Biochemist: The target is an ester cyclase from Betaproteobacteria: MTKGCYFDYMQLHKLYFQGMMRPLLQTKVWKFFMSQIGNHAFMQKFVELLNSASPKLAVELIAPDAVFNSVITGREHTGPSGYLEILAALKAGFPDVRWELQELVGEGNVVAARFNISGTHLGEFQGIKPGGKEVRISAMNLYRLKSGKVVKEFNQFDNLSLLWQIGVYPPME

The starting minibinder is: KETEFRFESKEDAAERFAESLAILESEGNHIAADDLREQQRRVLTAGEGVIVEPGTDFLTVTFEF

Computed backbone of the complex, before any changes:
């Protein structure tokens, strides 16, 4: 055991037995509280990514091997560039698309977020020609995080409501 | 959303911020670390949202998120 390693061990041991350690409950409350603040800070930046489609933010917030299964594109996407493809597909149909965070619930490395999404149907979307209708729908995503980056997303996008609002249901034309 | 946390003293708050920052930095969680540094500055340097209980060392701090 090196002198430096022994000193560090003895210092930690001394602090523990001298009662300088905080009550276990208060430490658990502080750690939980810090997790909530961190999850909120992360999601505020993620909303900025959703609305800007910034490649810099995508690389900052998304792990290279993160997997996204998109109902918007109907396929699997990987990493920051894959996520940007999903955002581009939505923006192609709705150039003014805007995401608004409504609720956030988190525990550990799992965050669930509810969004309102608004836009105007000004481009072809999922094979449907634009009719100029304004839409407002919701989505609920569950994110798995690691080291401040998304490694997995489970997306529930209210596609039926979207199709109804742009005139697909009911009726069909 | 607002919540309160009661530190035993300013030294207690400083120790908790330092410990949490060290963990976040070691994990490479720079987004959370940057936010926590701003909270640390707000609380320990600027004294914003901080109430010192009269006649004690206790600090009650309000956090928004």
């Amino acid at each position: 055991m090196t002198k430096g390693c022994y000193f560090d061990y003895m210092q930690l041991h001394k602090l523990y037995f001298q009662g300088m350690m905080r009550p276990l409950l208060q430490t658990k409350v502080w750690k939980f509280f810090m997790s909530q603040i961190g999850n909120h800070a992360f999601m505020q930046k993620f909303v900025e990514l959703l609305n800007s489609a910034s490649p810099k933010l995508a690389v900052e917030l998304i792990a290279p091997d993160a997997v996204f299964n998109s109902v918007i594109t109907g396929r699997e996407h990987t990493g920051p560039s894959g996520y940007l493809e999903i955002l581009a597909a939505l923006k192609a149909g709705f150039p003014d698309v805007r995401w608004e965070l409504q609720e956030l619930v988190g525990e550990g490395n799992v965050v669930a977020a509810r969004f309102n999404i608004s836009g105007t149907h000004l481009g072809e979307f999922q094979g449907i020609k634009p009719g100029g209708k304004e839409v407002r729908i919701s989505a609920m995503n569950l994110y798995r995080l690691k080291s401040g980056k998304v490694v997995k997303e489970f997306n529930q996008f209210d596609n039926l409501s979207l199709l109804w609002q742009i005139g697909v249901y009911p009726p069909m034309e | 959303k607002e919540t309160e946390f009661r530190f035993e003293s300013k030294e207690d708050a400083a120790e908790r911020f330092a410990e949490s920052l060290a963990i976040l930095e070691s994990e490479g969680n720079h987004i959370a670390a940057d936010d926590l540094r701003e909270q640390q500055r707000r609380v320990l340097t600027a004294g914003e949202g901080v109430i010192v209980e009269p006649g004690t060392d206790f600090l009650t701090v309000t956090f928004e998120f």

Structural biologist: All the structures and binding outcomes we discuss are computed, not measured.

Biochemist: The binder's Arg16, in helix 1, lies against target Trp30 and the like-charged Arg22. Is R16Y predicted to be an improvement?

Structural biologist: No, a step backward. The variant has no reliable pose, so I can only infer that arginine offers something tyrosine lacks, despite the neighbouring positive charge.

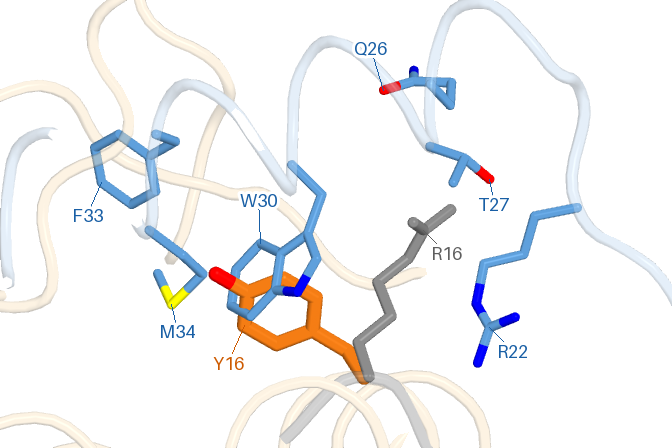
R16Y overlaid on the earlier pose, with the old side chain gray, the new one orange, and target residues, including Arg22 and Trp30, blue. The close-ups each come from a single predicted structure, whose polar contacts are dashed; the text counts only contacts that most of the models share.

Biochemist: Binder Arg6, in strand 1, grazes target Gln26, while the binder's loop residue Phe58 makes no lasting contact. True or false: R6T+F58R strengthens binding.

Structural biologist: True, predicted binding improves, making this the best design so far. Thr6 forms a backbone hydrogen bond with Gln26. Arg58 sits near target Arg22, which gains a salt bridge to binder Glu8. The new polar contacts may help, but neither substitution can be credited alone.

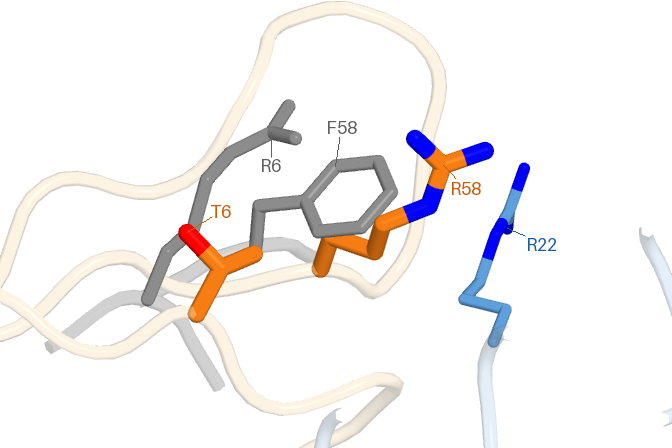
R6T+F58R, with target Arg22.

Biochemist: Leu36, in binder helix 2, rests on target Met34. What happens if we go with L36V?

Structural biologist: Modelled binding gets much weaker. Valine still touches Met34, but binder Arg16 loses a hydrogen bond to target Thr27, and binder Phe63 leaves target Trp30. Perhaps the shorter, branched side chain unsettles the surrounding packing.

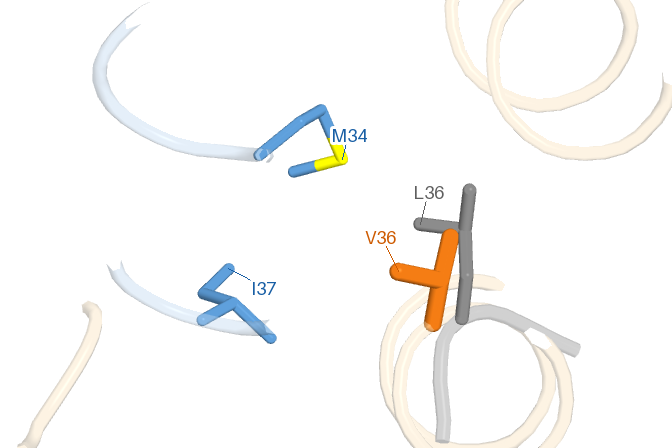
L36V, with target Met34 and Ile37.

Biochemist: Binder Arg16 now touches target Gln26 and Trp30 and bonds to Thr27. Binder Ile31, in helix 2, meets target Ala41, Phe42 and Leu61. Describe how R16M+I31L binds compared with the best design so far.

Structural biologist: Far more weakly, by prediction, and without a dependable pose. Methionine cannot replace arginine's hydrogen bond, but either substitution could be responsible.

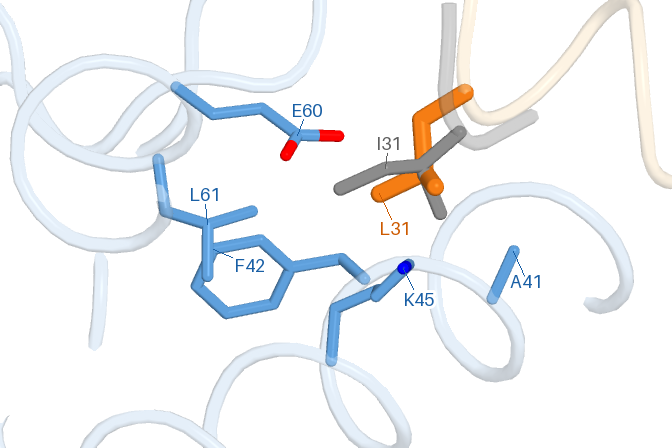
I31L, with target residues including Ala41, Phe42 and Leu61.

Biochemist: Is complex formation favoured or disfavoured by R16A, which removes the side chain reaching target Thr27?

Structural biologist: Disfavoured, in the prediction. Alanine keeps contact with target Trp30 and makes a backbone hydrogen bond to it, but is apparently too short to engage Gln26 and Thr27.

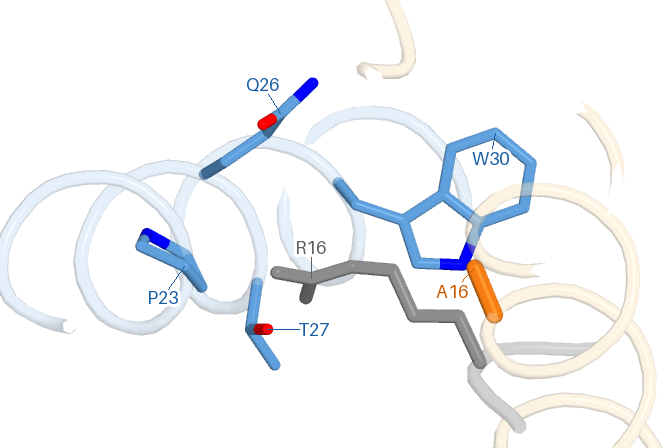
R16A, with target Pro23, Gln26, Thr27 and Trp30.

Biochemist: Glutamine can donate hydrogen bonds, as Arg16 does to target Thr27. Is R16Q expected to improve on the best design so far?

Structural biologist: No, it falls behind. Gln16 lies against target Arg22 and Trp30 without bonding to Thr27, and binder Glu8 loses its salt bridge. Polarity alone seems insufficient.

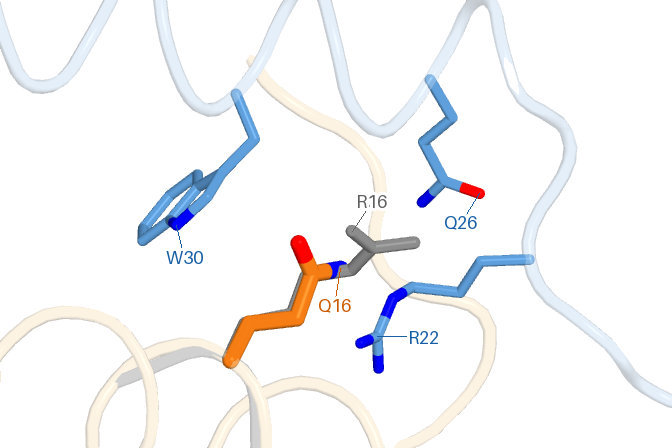
R16Q, with the earlier binder overlaid on the new pose, near target Arg22, Gln26 and Trp30.

Biochemist: True or false: R16L, putting a hydrophobic side chain where arginine meets target Trp30, strengthens binding.

Structural biologist: False; computed binding weakens, so Arg16 stays. Leucine touches target Arg22 and Trp30, with a backbone hydrogen bond to the latter. Every replacement with a reliable pose lacks the Thr27 bond, suggesting that arginine's length and polar tip matter together.

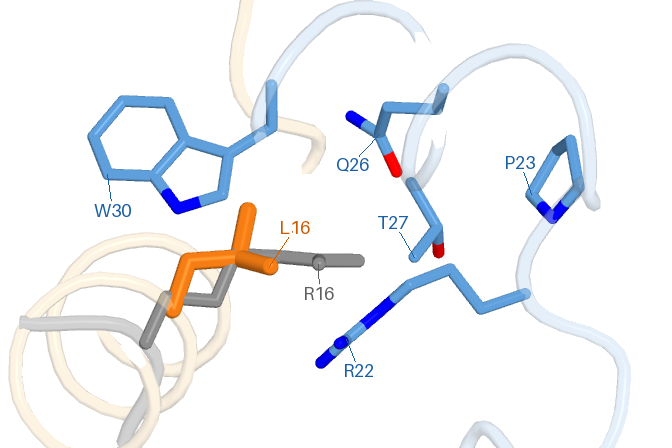
R16L, with target residues including Arg22, Thr27 and Trp30.

Biochemist: Ser20, in binder helix 1, hydrogen-bonds to target Trp30, and Asp35, in binder helix 2, contacts target Ala41. What happens with S20V+D35Y?

Structural biologist: Predicted binding drops sharply, and no trustworthy pose emerges. Valine lacks serine's hydroxyl, and tyrosine may crowd the interface, but this round cannot separate those effects.

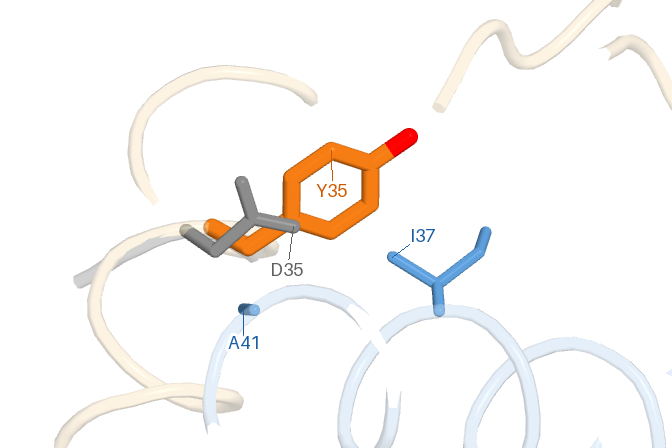
D35Y overlaid on the earlier pose, with target Ile37 and Ala41.

Biochemist: Phe7, in binder strand 1, leans on target Trp30. How does F7R compare with the best design so far?

Structural biologist: It is expected to bind much more weakly. Its placement is uncertain, but a long, charged side chain may be poorly tolerated beside that aromatic ring.

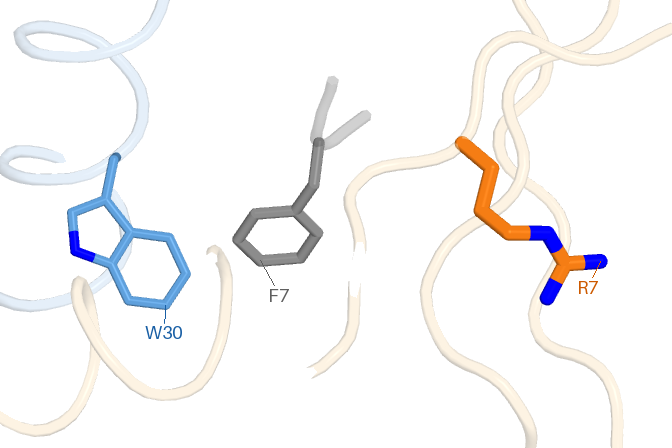
F7R overlaid on the earlier pose, with target Trp30.

Biochemist: Glu64, in binder strand 3, has no persistent contact with the target. Does E64H favour or disfavour the complex?

Structural biologist: It is predicted to favour it, and is carried forward. Histidine makes no persistent contact either. A negative charge is gone, but the contacts don't explain the gain.

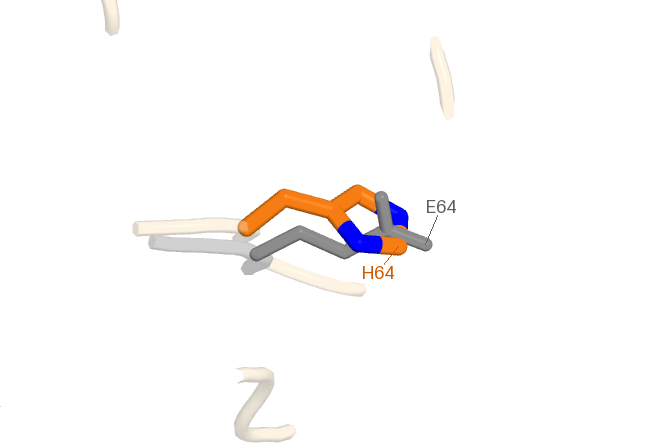
E64H, with no target residue near enough to draw.

Biochemist: Binder Asp35 still sits against target Ala41. Is D35A a predicted improvement?

Structural biologist: Yes, and it joins the best design so far. Alanine only brushes target Ile37 and Ala41, while Ile37 gains contact with binder Gln39 and loses binder Phe63. A small, uncharged residue probably suits this nonpolar patch, and alanine also tends to stabilise helices.

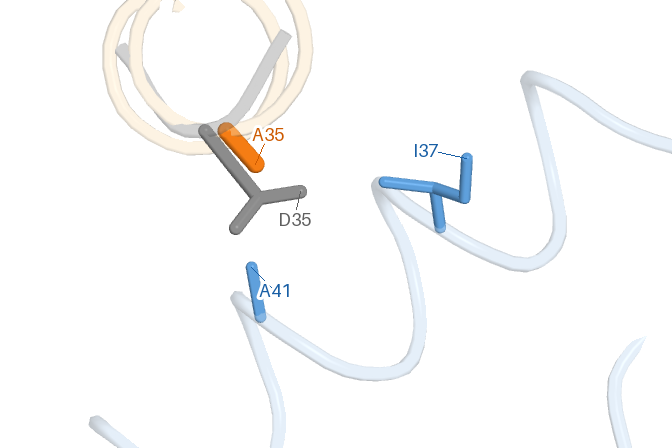
D35A, with target Ile37 and Ala41.

Biochemist: Glu27, in binder helix 1, has a backbone hydrogen bond with target Ser147. True or false: E27F strengthens binding.

Structural biologist: False; modelled binding is far weaker. That bond survives, and binder Arg16 even gains one to target Gln26, so the contacts leave this loss unexplained.

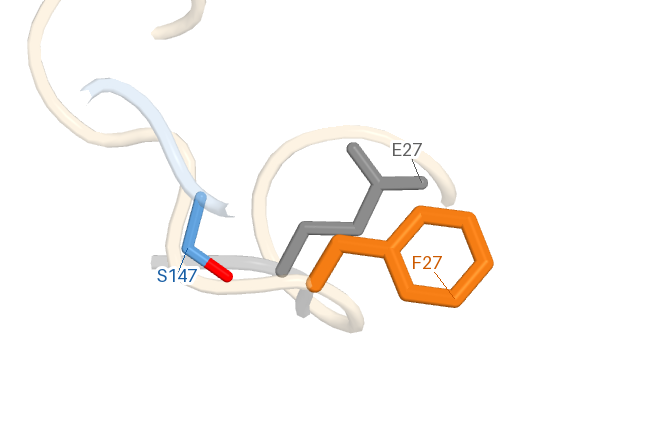
E27F, with target Ser147.

Biochemist: Lys1, opening binder strand 1, has no consistent partner on the target. What happens with K1Q?

Structural biologist: Very little; predicted binding is roughly unchanged, and Lys1 stays. Glutamine finds no partner either, which may be why.

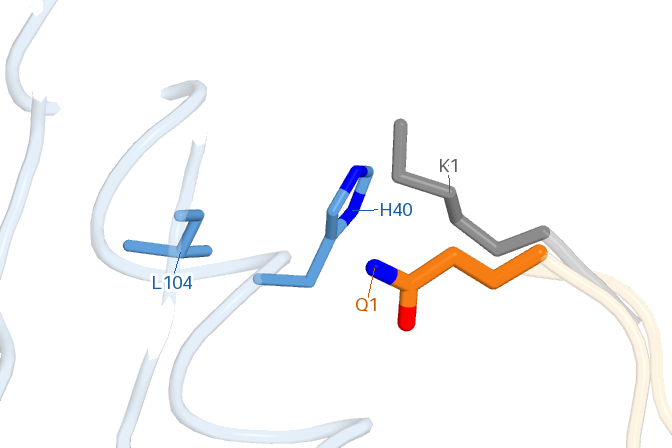
K1Q, with target His40 and Leu104.

Biochemist: Binder Ala35 lightly touches target Ile37 and Ala41. Describe how A35M binds relative to the best design so far.

Structural biologist: More weakly, according to the prediction. Methionine contacts both residues more fully, but binder Gln39 loses Ile37. Extra bulk here may displace a useful neighbour.

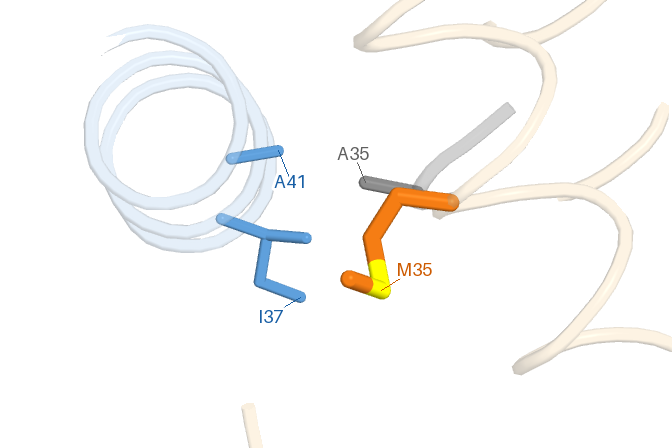
A35M, with target Ile37 and Ala41.

Biochemist: F7A removes the binder ring that rests on target Trp30. Is complex formation favoured or disfavoured?

Structural biologist: Favoured, in the model, and F7A is kept. Ala7 has no stable contact, but binder Phe63 now reaches target Met34 and Ile37. A small residue may let the neighbouring strand settle against the target, which neither phenylalanine nor arginine would allow as readily.

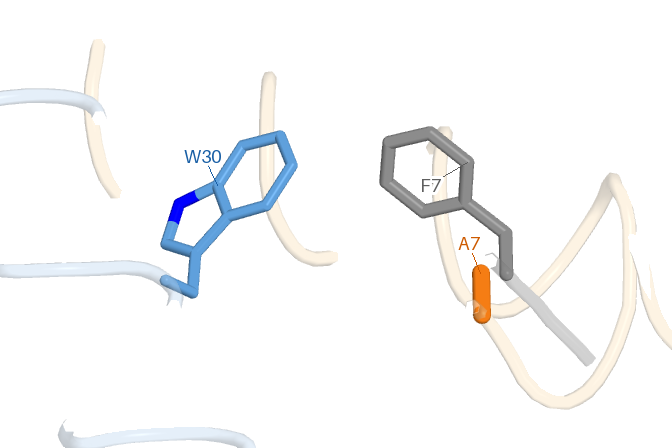
F7A, with target Trp30.

Biochemist: Phe5, in binder strand 1, nestles among target Gln26, Val29, Trp30 and Phe33. Binder Ile31 now meets target Ala41, Phe42 and Lys45. Is F5V+I31R predicted to be an improvement?

Structural biologist: No, a large step backward, with no convincing pose. Valine gives up a broad aromatic surface, and arginine would bring positive charge near Lys45. Either or both could be responsible.

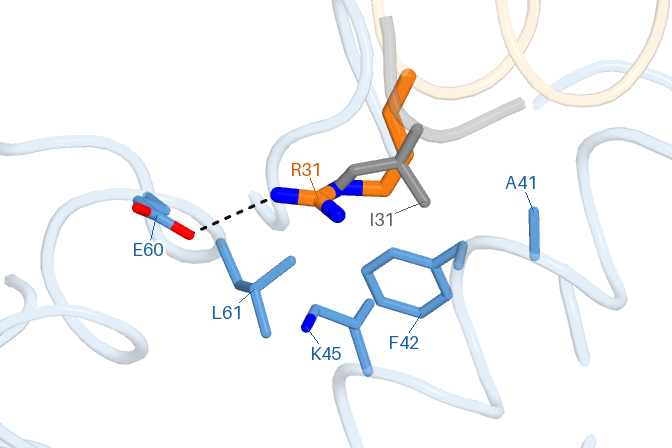
I31R, with target residues including Ala41, Phe42 and Lys45.

Biochemist: In binder strand 3, Phe63 covers target Trp30, Met34 and Ile37, and Phe65 covers target Gln36, Ile37 and His40. True or false: F63L+F65H strengthens binding.

Structural biologist: False; computed binding weakens. Leu63 touches target Trp30 and Phe33, and His65 touches target Phe33, Gln36 and Ile37. Binder Thr3 and Phe5 lose Phe33. New salt bridges from binder Asp12 and Glu15 to target Arg22 apparently cannot offset the rearranged packing, though neither substitution can be blamed alone.

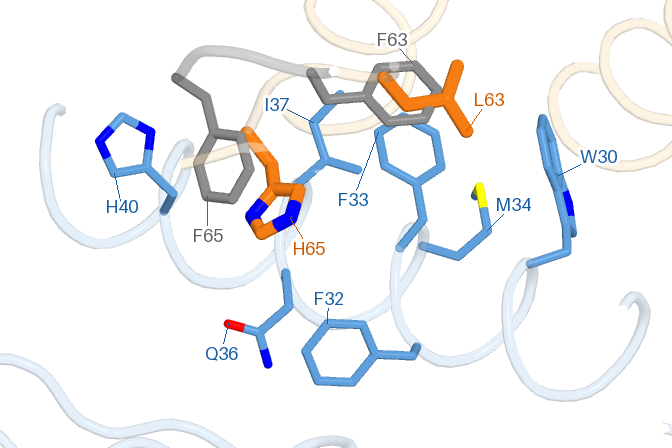
F63L+F65H, with target residues including Trp30, Phe33, Ile37 and His40.

Biochemist: Which design ranks best overall?

Structural biologist: The one carrying R6T+F7A+D35A+F58R+E64H, which has a confidently modelled interface and is predicted to bind far better than the start: KETEFTAESKEDAAERFAESLAILESEGNHIAADALREQQRRVLTAGEGVIVEPGTDRLTVTFHF

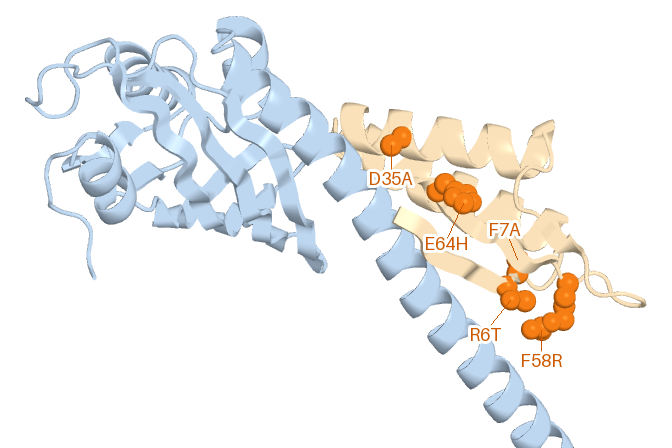
The final complex, with the target pale blue, the binder pale orange, and side chains differing from the start as orange spheres.

Biochemist: So what does this target want from a binder?

Structural biologist: The predictions favour hydrophobic cover for its helical surface around Trp30, Phe33, Met34 and Ile37. The binder supplies aromatic rings at Phe5, Phe17, Phe63 and Phe65, plus the aliphatic Leu36, while Ile31 covers target Ala41 and Phe42. Among those binder positions, only Leu36 is varied alone, so the case for the others rests on contacts or paired substitutions.

They also favour well-placed polar groups: binder Arg16 bonding to target Thr27, Ser20 to target Trp30, Thr6 to target Gln26 through the backbone, and Glu8 pairing with target Arg22. Binder positions 7 and 35 do best with alanine, while Glu27 and His64 are preferred for reasons the contacts don't reveal.

On the binder, the predictions argue against replacing Arg16, shortening Leu36, putting arginine at 7 or adding bulk at 35. A side chain that touches more of the target does not necessarily improve predicted binding, so watch what happens to its neighbours.